A nanobody against a putative bacterial pterin-4-alpha-carbinolamine dehydratase

The starting design is a 123-residue nanobody that lays all three CDRs against a putative bacterial pterin-4-alpha-carbinolamine dehydratase, covering a helical surface and the neighbouring N-terminal loop. All structures and binding effects here come from computation rather than measurement.

Target: MSNLTVLSDTELKEALSQLSGWSIQSKKLHRKFEFKSFVKAFGFMTSLALVAESMGHHPEWSNVYNRVTIDLTTHDAGGITSKDVEFARKANDLAS

Starting design: DVQLVESGGGLVQPGGSLRLSCAASGFKYIPFAMGWFRQAPGKEREFIGGIRVFSGITYYAVSVKGRFTISRDNSKNTLYLQMNSLRPEDTAVYYCAASTLGVSSDSSYYKYWGQGTLVTVSS

Folding the sequences together gives this model.
């Protein structure tokens, strides 16, 4: 039994309560990160890229100087799943 | 550190009942799912059932559906397995597990595991 489905509103609300800095924008899990320098932002992206490859789950993201914007969704499921939340958790851990 | 500790195992006669508990502590993030697996001597670990923690939706393997019930006490951070109409083939070590992904029969979905509690069904 394999269960990667779109989170219910209740599940998403509970997940967000534990996810500092993340919100829902355009039906995706969204956060902007700001670092002290471009090198720190790029290092963060490099580390998070390894996480993405390990999980087989890749973000929609962009970088401008010291800022990284990340949007997460699970296209195959048609919405936000626990995999998006797990990625967001790992991003927060790497940024701290 | 994350800990899952099962209790409530023991010897019971066929047709009897047991209630297993799994006390959970140390999670940085509340897991999306918890589940029960069992392993009989010489067999592979078998999925019994699971619960989506935030919604409360439960899932059961065909072999136990209608006899076993999974519930969770949010205030005690404790997962339960009520086992009724027990049969000798239910004899196994029962494991509690937690997942950051969801309920699955695939044991690789579960990052955290307890040490197990032995259930013996014999006359």
């Amino acid at each position: 039994m394999s269960n990667l489905t779109v989170l219910s509103d209740t599940e998403l609300k509970e997940a967000l309560s534990q996810l500092s800095g993340w919100s829902i924008q355009s039906k995706k899990l969204h956060r902007k990160f700001e670092f002290k320098s471009f090198v720190k932002a790029f290092g963060f992206m490099t580390s998070l890229a390894l996480v993405a490859e390990s999980m087989g789950h890749h973000p929609e993201w962009s970088n401008v100087y010291n800022r990284v914007t990340i949007d997460l969704t699970t296209h195959d499921a048609g919405g936000i799943t626990s995999k998006d939340v797990e990625f967001a958790r790992k991003a927060n851990d790497l940024a701290s | 550190d994350v800990q899952l500790v099962e209790s409530g195992g023991g010897l019971v006669q066929p047709g009897g009942s047991l209630r297993l508990s799994c006390a959970a502590s140390g999670f940085k993030y509340i897991p999306f799912a918890m589940g029960w697996f069992r392993q009989a001597p010489g067999k592979e670990r078998e999925f019994i059932g699971g619960i989506r923690v935030f919604s409360g939706i439960t899932y059961y393997a065909v072999s136990v559906k209608g006899r076993f019930t999974i519930s969770r006490d949010n205030s005690k951070n404790t997962l339960y397995l009520q086992m009724n109409s027990l049969r000798p083939e239910d004899t196994a070590v029962y494991y509690c597990a937690a997942s950051t992904l969801g309920v699955s029969s695939d044991s690789s979905y579960y990052k955290y595991w307890g040490q197990g509690t032995l259930v013996t069904v014999s006359s």

Numbering is sequential along each chain, with no antibody scheme. In CDR1, K28 forms a salt bridge with target D93, while Y29, I30 and F32 gather around target R89. CDR2 brings R52, F54 and S55 to target E11. CDR3 reaches from target S82 and E86 to the N-terminus.

Trial 1, Y29H/R52K, is predicted to hurt binding badly. In the parent sequence, Y29 lies against target R89 and hydrogen bonds to D93, and R52 pairs with target E11. The variant cannot be placed reliably, and neither mutation can be singled out. Both are dropped.

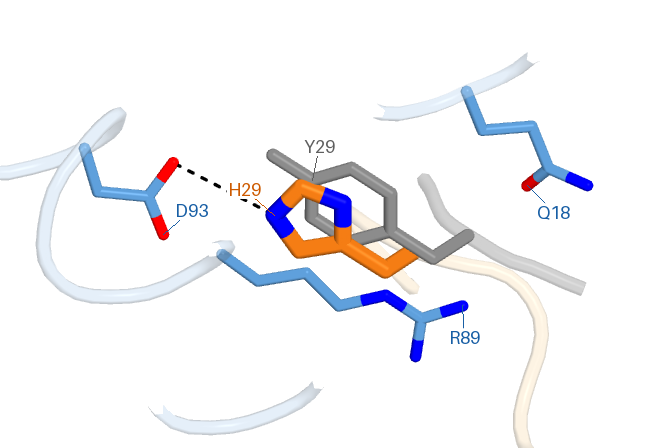
Y29H near target Q18, R89 and D93, with the old side chain gray, the new one orange and target residues blue. In every panel, a dashed line is a polar contact in that particular model; only those that persist from model to model count as bonds in the text.

Consider I30T/F32L in trial 2. Predicted affinity rises, and this becomes the parent sequence. T30 keeps the backbone hydrogen bonds to target Q18 and R89 and trades packing against Q18 for a hydrogen bond, a natural match of hydroxyl and amide. L32 still meets target S82, V85 and R89 but gives up L7. Either mutation could account for the gain.

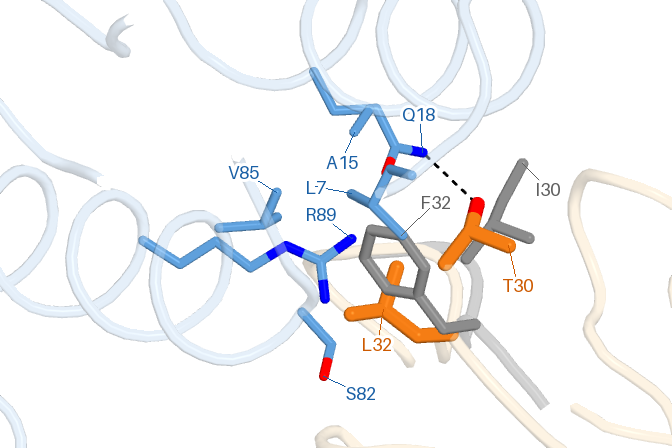
I30T/F32L among target L7, Q18, S82, V85 and R89.

In trial 3, the computed effect of F54H/V103N is strongly unfavorable. F54 had covered target E11, E14 and A15, and the V103 backbone had bonded to target N3. With both hydrophobic side chains made polar, no dependable binding mode emerges, and the parent sequence stands.

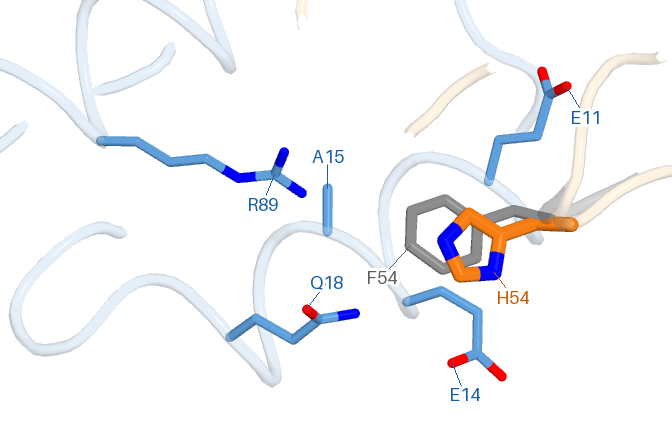
F54H beside target E11, E14 and A15.

Trial 4 is Y29W, and the predicted verdict is severely detrimental. Tyrosine rests against target R89 and D93 and hydrogen bonds to the latter. Tryptophan is bulkier and lacks the hydroxyl, either of which could matter, though the variant's placement is too uncertain to tell. Y29 stays.

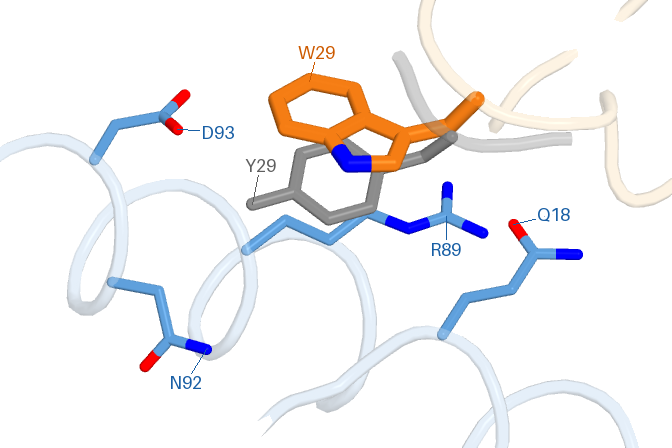
Y29W beside target R89, N92 and D93.

In terms of predicted binding, T30S/F54Y in trial 5 is a long step backward. Serine retains the hydroxyl that T30 offers target Q18, and tyrosine retains the ring that F54 sets against the target helix, yet the complex no longer models convincingly. The contacts do not explain so large a loss, and neither mutation is kept.

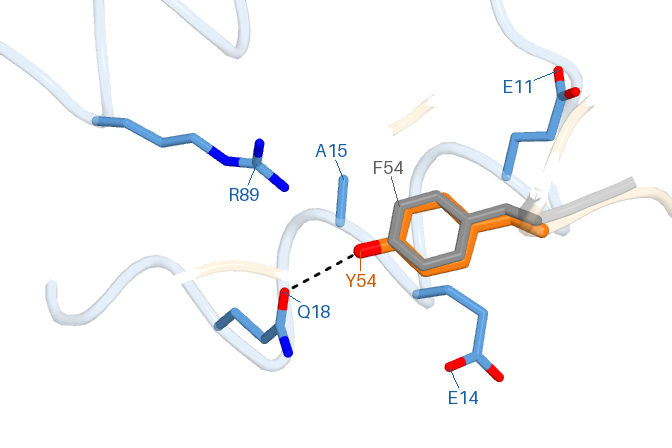
F54Y beside target E11, E14 and A15.

Trial 6, R52K alone, is expected to weaken binding. Arginine hydrogen bonds to target T5 and forms a salt bridge with E11, whereas lysine only grazes them. Binder S55 also loses its hydrogen bond to E11. Since the charge is unchanged, the reach and multiple donors of the guanidinium group probably matter. R52 is retained.

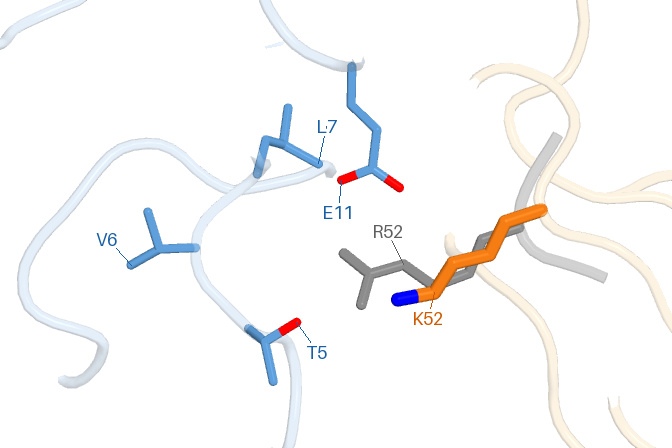
R52K near target T5, L7 and E11.

Consider G102V in trial 7. Modelled affinity goes up. Glycine had only brushed target S82, while valine nestles against target L4, and neighbouring binder L101 gains contact with target K83. A branched hydrophobic side chain plausibly fills unused space and steadies CDR3. The mutation is carried forward.

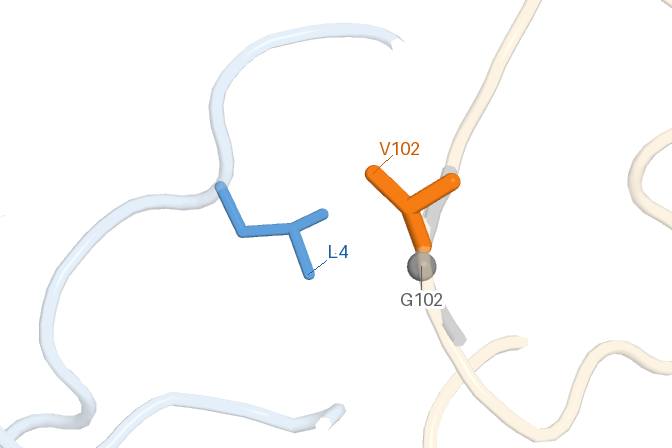
G102V next to target L4.

For trial 8, T100V/D106W, the predicted effect is favorable, and both mutations join the parent sequence. V100 sits against target E86 as threonine did, and position 106 makes no lasting target contact before or after. The main change is at binder V102, which leaves target L4 for L7 and gains backbone hydrogen bonds to T5 and S82, while binder S55 and L101 lose hydrogen bonds. CDR3 seems to reseat, through either mutation or both.

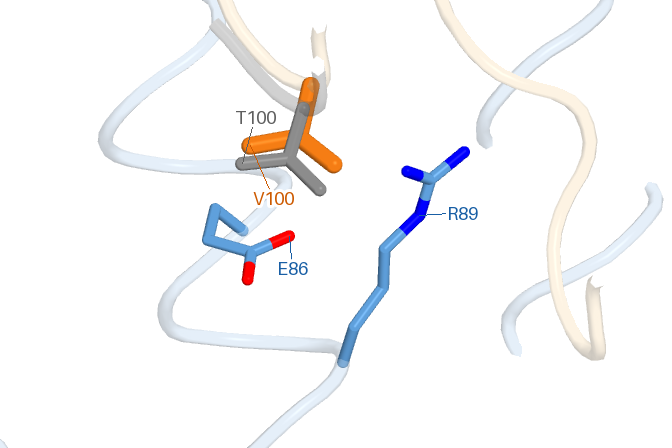
T100V beside target E86 and R89.

Trial 9 tests F54N, and the computed verdict is highly detrimental. The phenyl ring had spread over target E11, E14 and A15, and with asparagine the nanobody finds no well-defined position. A small amide presumably cannot cover the alanine and the aliphatic stems of the glutamates. F54 stays.

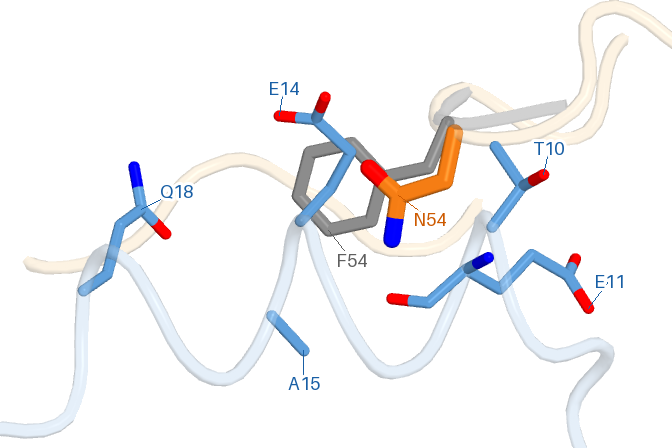
F54N laid onto the earlier design's pose, near target E11, E14 and A15.

For modelled binding, Y29M/V102A in trial 10 is a major setback. Methionine cannot reproduce the hydrogen bonds from Y29 to target D93 and the R89 backbone, and alanine offers less surface to target L7 and S82. Without a trustworthy structure, the loss cannot be traced further. Both mutations are discarded.

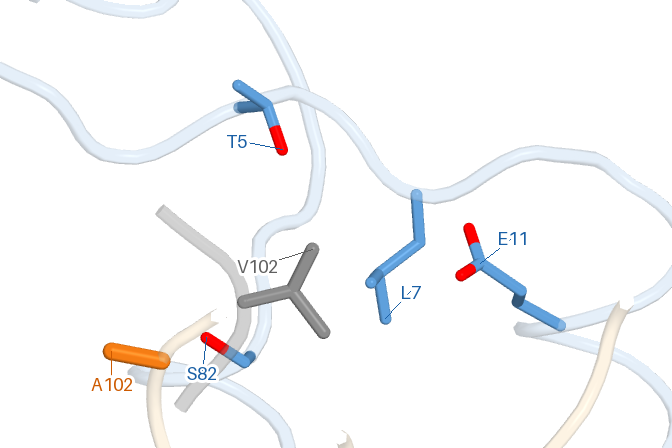
V102A laid onto the earlier design's pose, near target T5, L7 and S82.

Trial 11, T30D/V100R, is predicted to hurt binding. D30 preserves the hydrogen bonds to target Q18 and R89. R100 adds a salt bridge to target E86 but also brings its positive charge close to R89. That repulsion, or the cost of desolvating the new charges, may outweigh the added pairing. The parent sequence is unchanged.

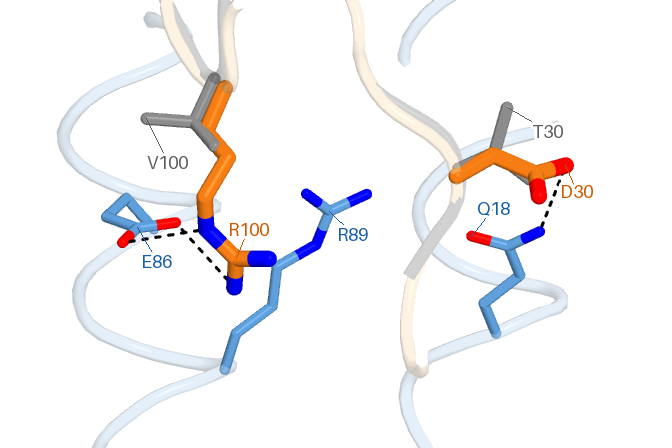
T30D/V100R with target Q18, E86 and R89.

Take Y29W/T30Y in trial 12. Predicted affinity falls sharply, and the pair is dropped. W29 leans on target Q18 and R89 but lacks the tyrosine's hydrogen bonds to D93 and the R89 backbone. Y30 keeps its backbone bond to target R89 and loses those to Q18. The extra aromatic bulk appears to be a poor trade for this polar network.

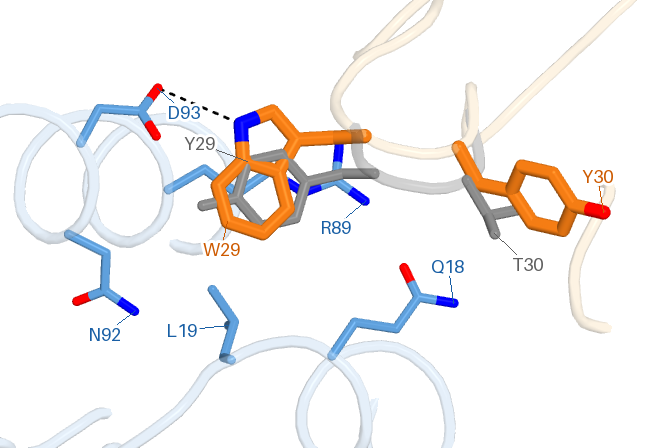
Y29W/T30Y with target Q18, R89 and D93.

In trial 13, the computed effect of L101Y is favorable. Leucine touched target S82 and K83, and tyrosine keeps those while extending to M1 and E86. The larger ring probably helps by spanning the helix and the N-terminus. Binder S105 also gains a hydrogen bond to target N3, and binder K111 no longer lies near the like-charged target K90. This becomes the parent sequence.

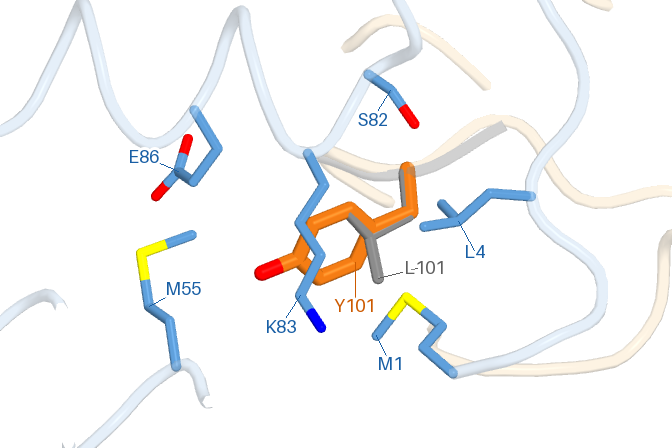
L101Y among target M1, S82, K83 and E86.

Trial 14 is Y29D/T30H, and the predicted verdict is strongly detrimental. Aspartate removes the ring from target R89 and would put a negative charge near D93, while histidine may crowd target Q18, the partner of T30. These remain inferences, since the variant has no reliable orientation. Neither mutation is kept.

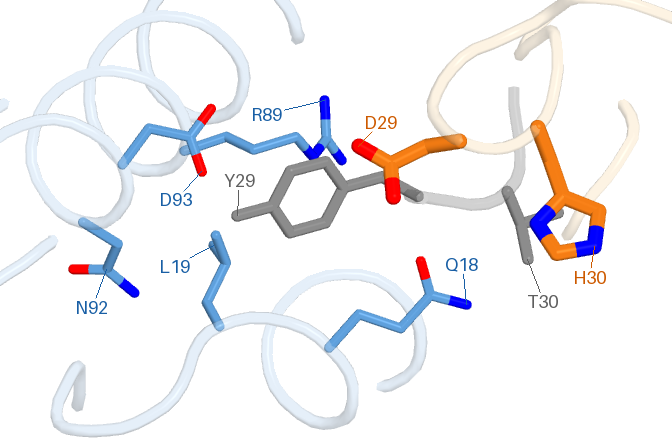
Y29D/T30H with target Q18, R89 and D93.

In terms of expected binding, Y29E/L32Q in trial 15 is a large step backward. An acid again replaces the tyrosine bonded to target D93, and a polar amide replaces the leucine lying against target L7 and S82. Either could be responsible. The resulting complex is poorly defined, and the parent sequence stands.

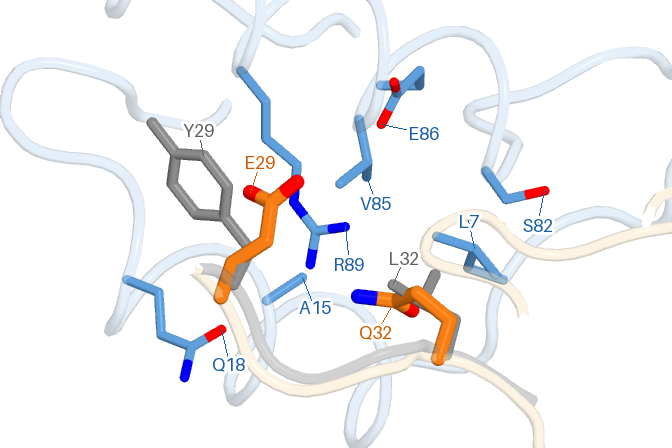
Y29E/L32Q laid onto the earlier design's pose, near target L7, Q18, S82 and R89.

Trial 16, Y29L, is predicted to damage binding severely and is dropped. Leucine has neither the flat face that tyrosine presents to target R89 nor a donor for D93, and no convincing arrangement is found. Hydrophobicity alone appears insufficient here.

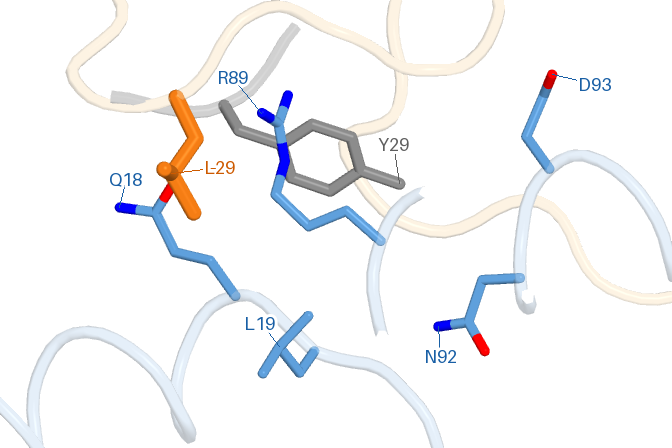
Y29L beside target Q18, R89 and D93.

The best design overall is I30T/F32L/T100V/L101Y/G102V/D106W, with a confidently modelled interface and predicted binding far better than that of the start.

Final sequence: DVQLVESGGGLVQPGGSLRLSCAASGFKYTPLAMGWFRQAPGKEREFIGGIRVFSGITYYAVSVKGRFTISRDNSKNTLYLQMNSLRPEDTAVYYCAASVYVVSSWSSYYKYWGQGTLVTVSS

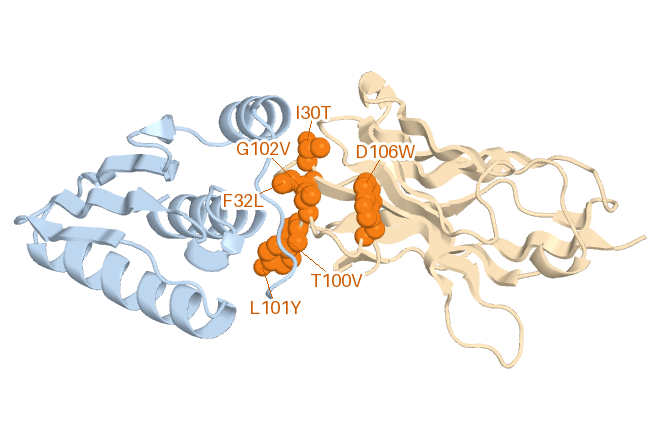
The final complex, with the target pale blue, the binder pale orange and side chains that differ from the start as orange spheres.

The predictions favor two aromatic anchors on the binder: tyrosine at 29, against target R89 and bonded to D93, and phenylalanine at 54, over target E11, E14 and A15. Every variant that changes either fares far worse, including single mutants. Nearby, K28 pairs with target D93, a small polar threonine at 30 bonds to target Q18, and leucine at 32 covers target L7 and S82, though the last two were only introduced together. Arginine is preferred to lysine at 52, although it is not among the final design's contacts.

In CDR3, the predictions favor tyrosine at 101 and valine at 102, filling the space between the target's helix and N-terminal loop, with backbone hydrogen bonds from binder V102 and S104 to target T5 and N3. V100 and W106 are supported only as a pair. They argue against replacing either anchor, even with another aromatic, against trading the CDR1 hydrogen bonds for bulk, and, more tentatively, against adding charges where target E86 and R89 lie side by side.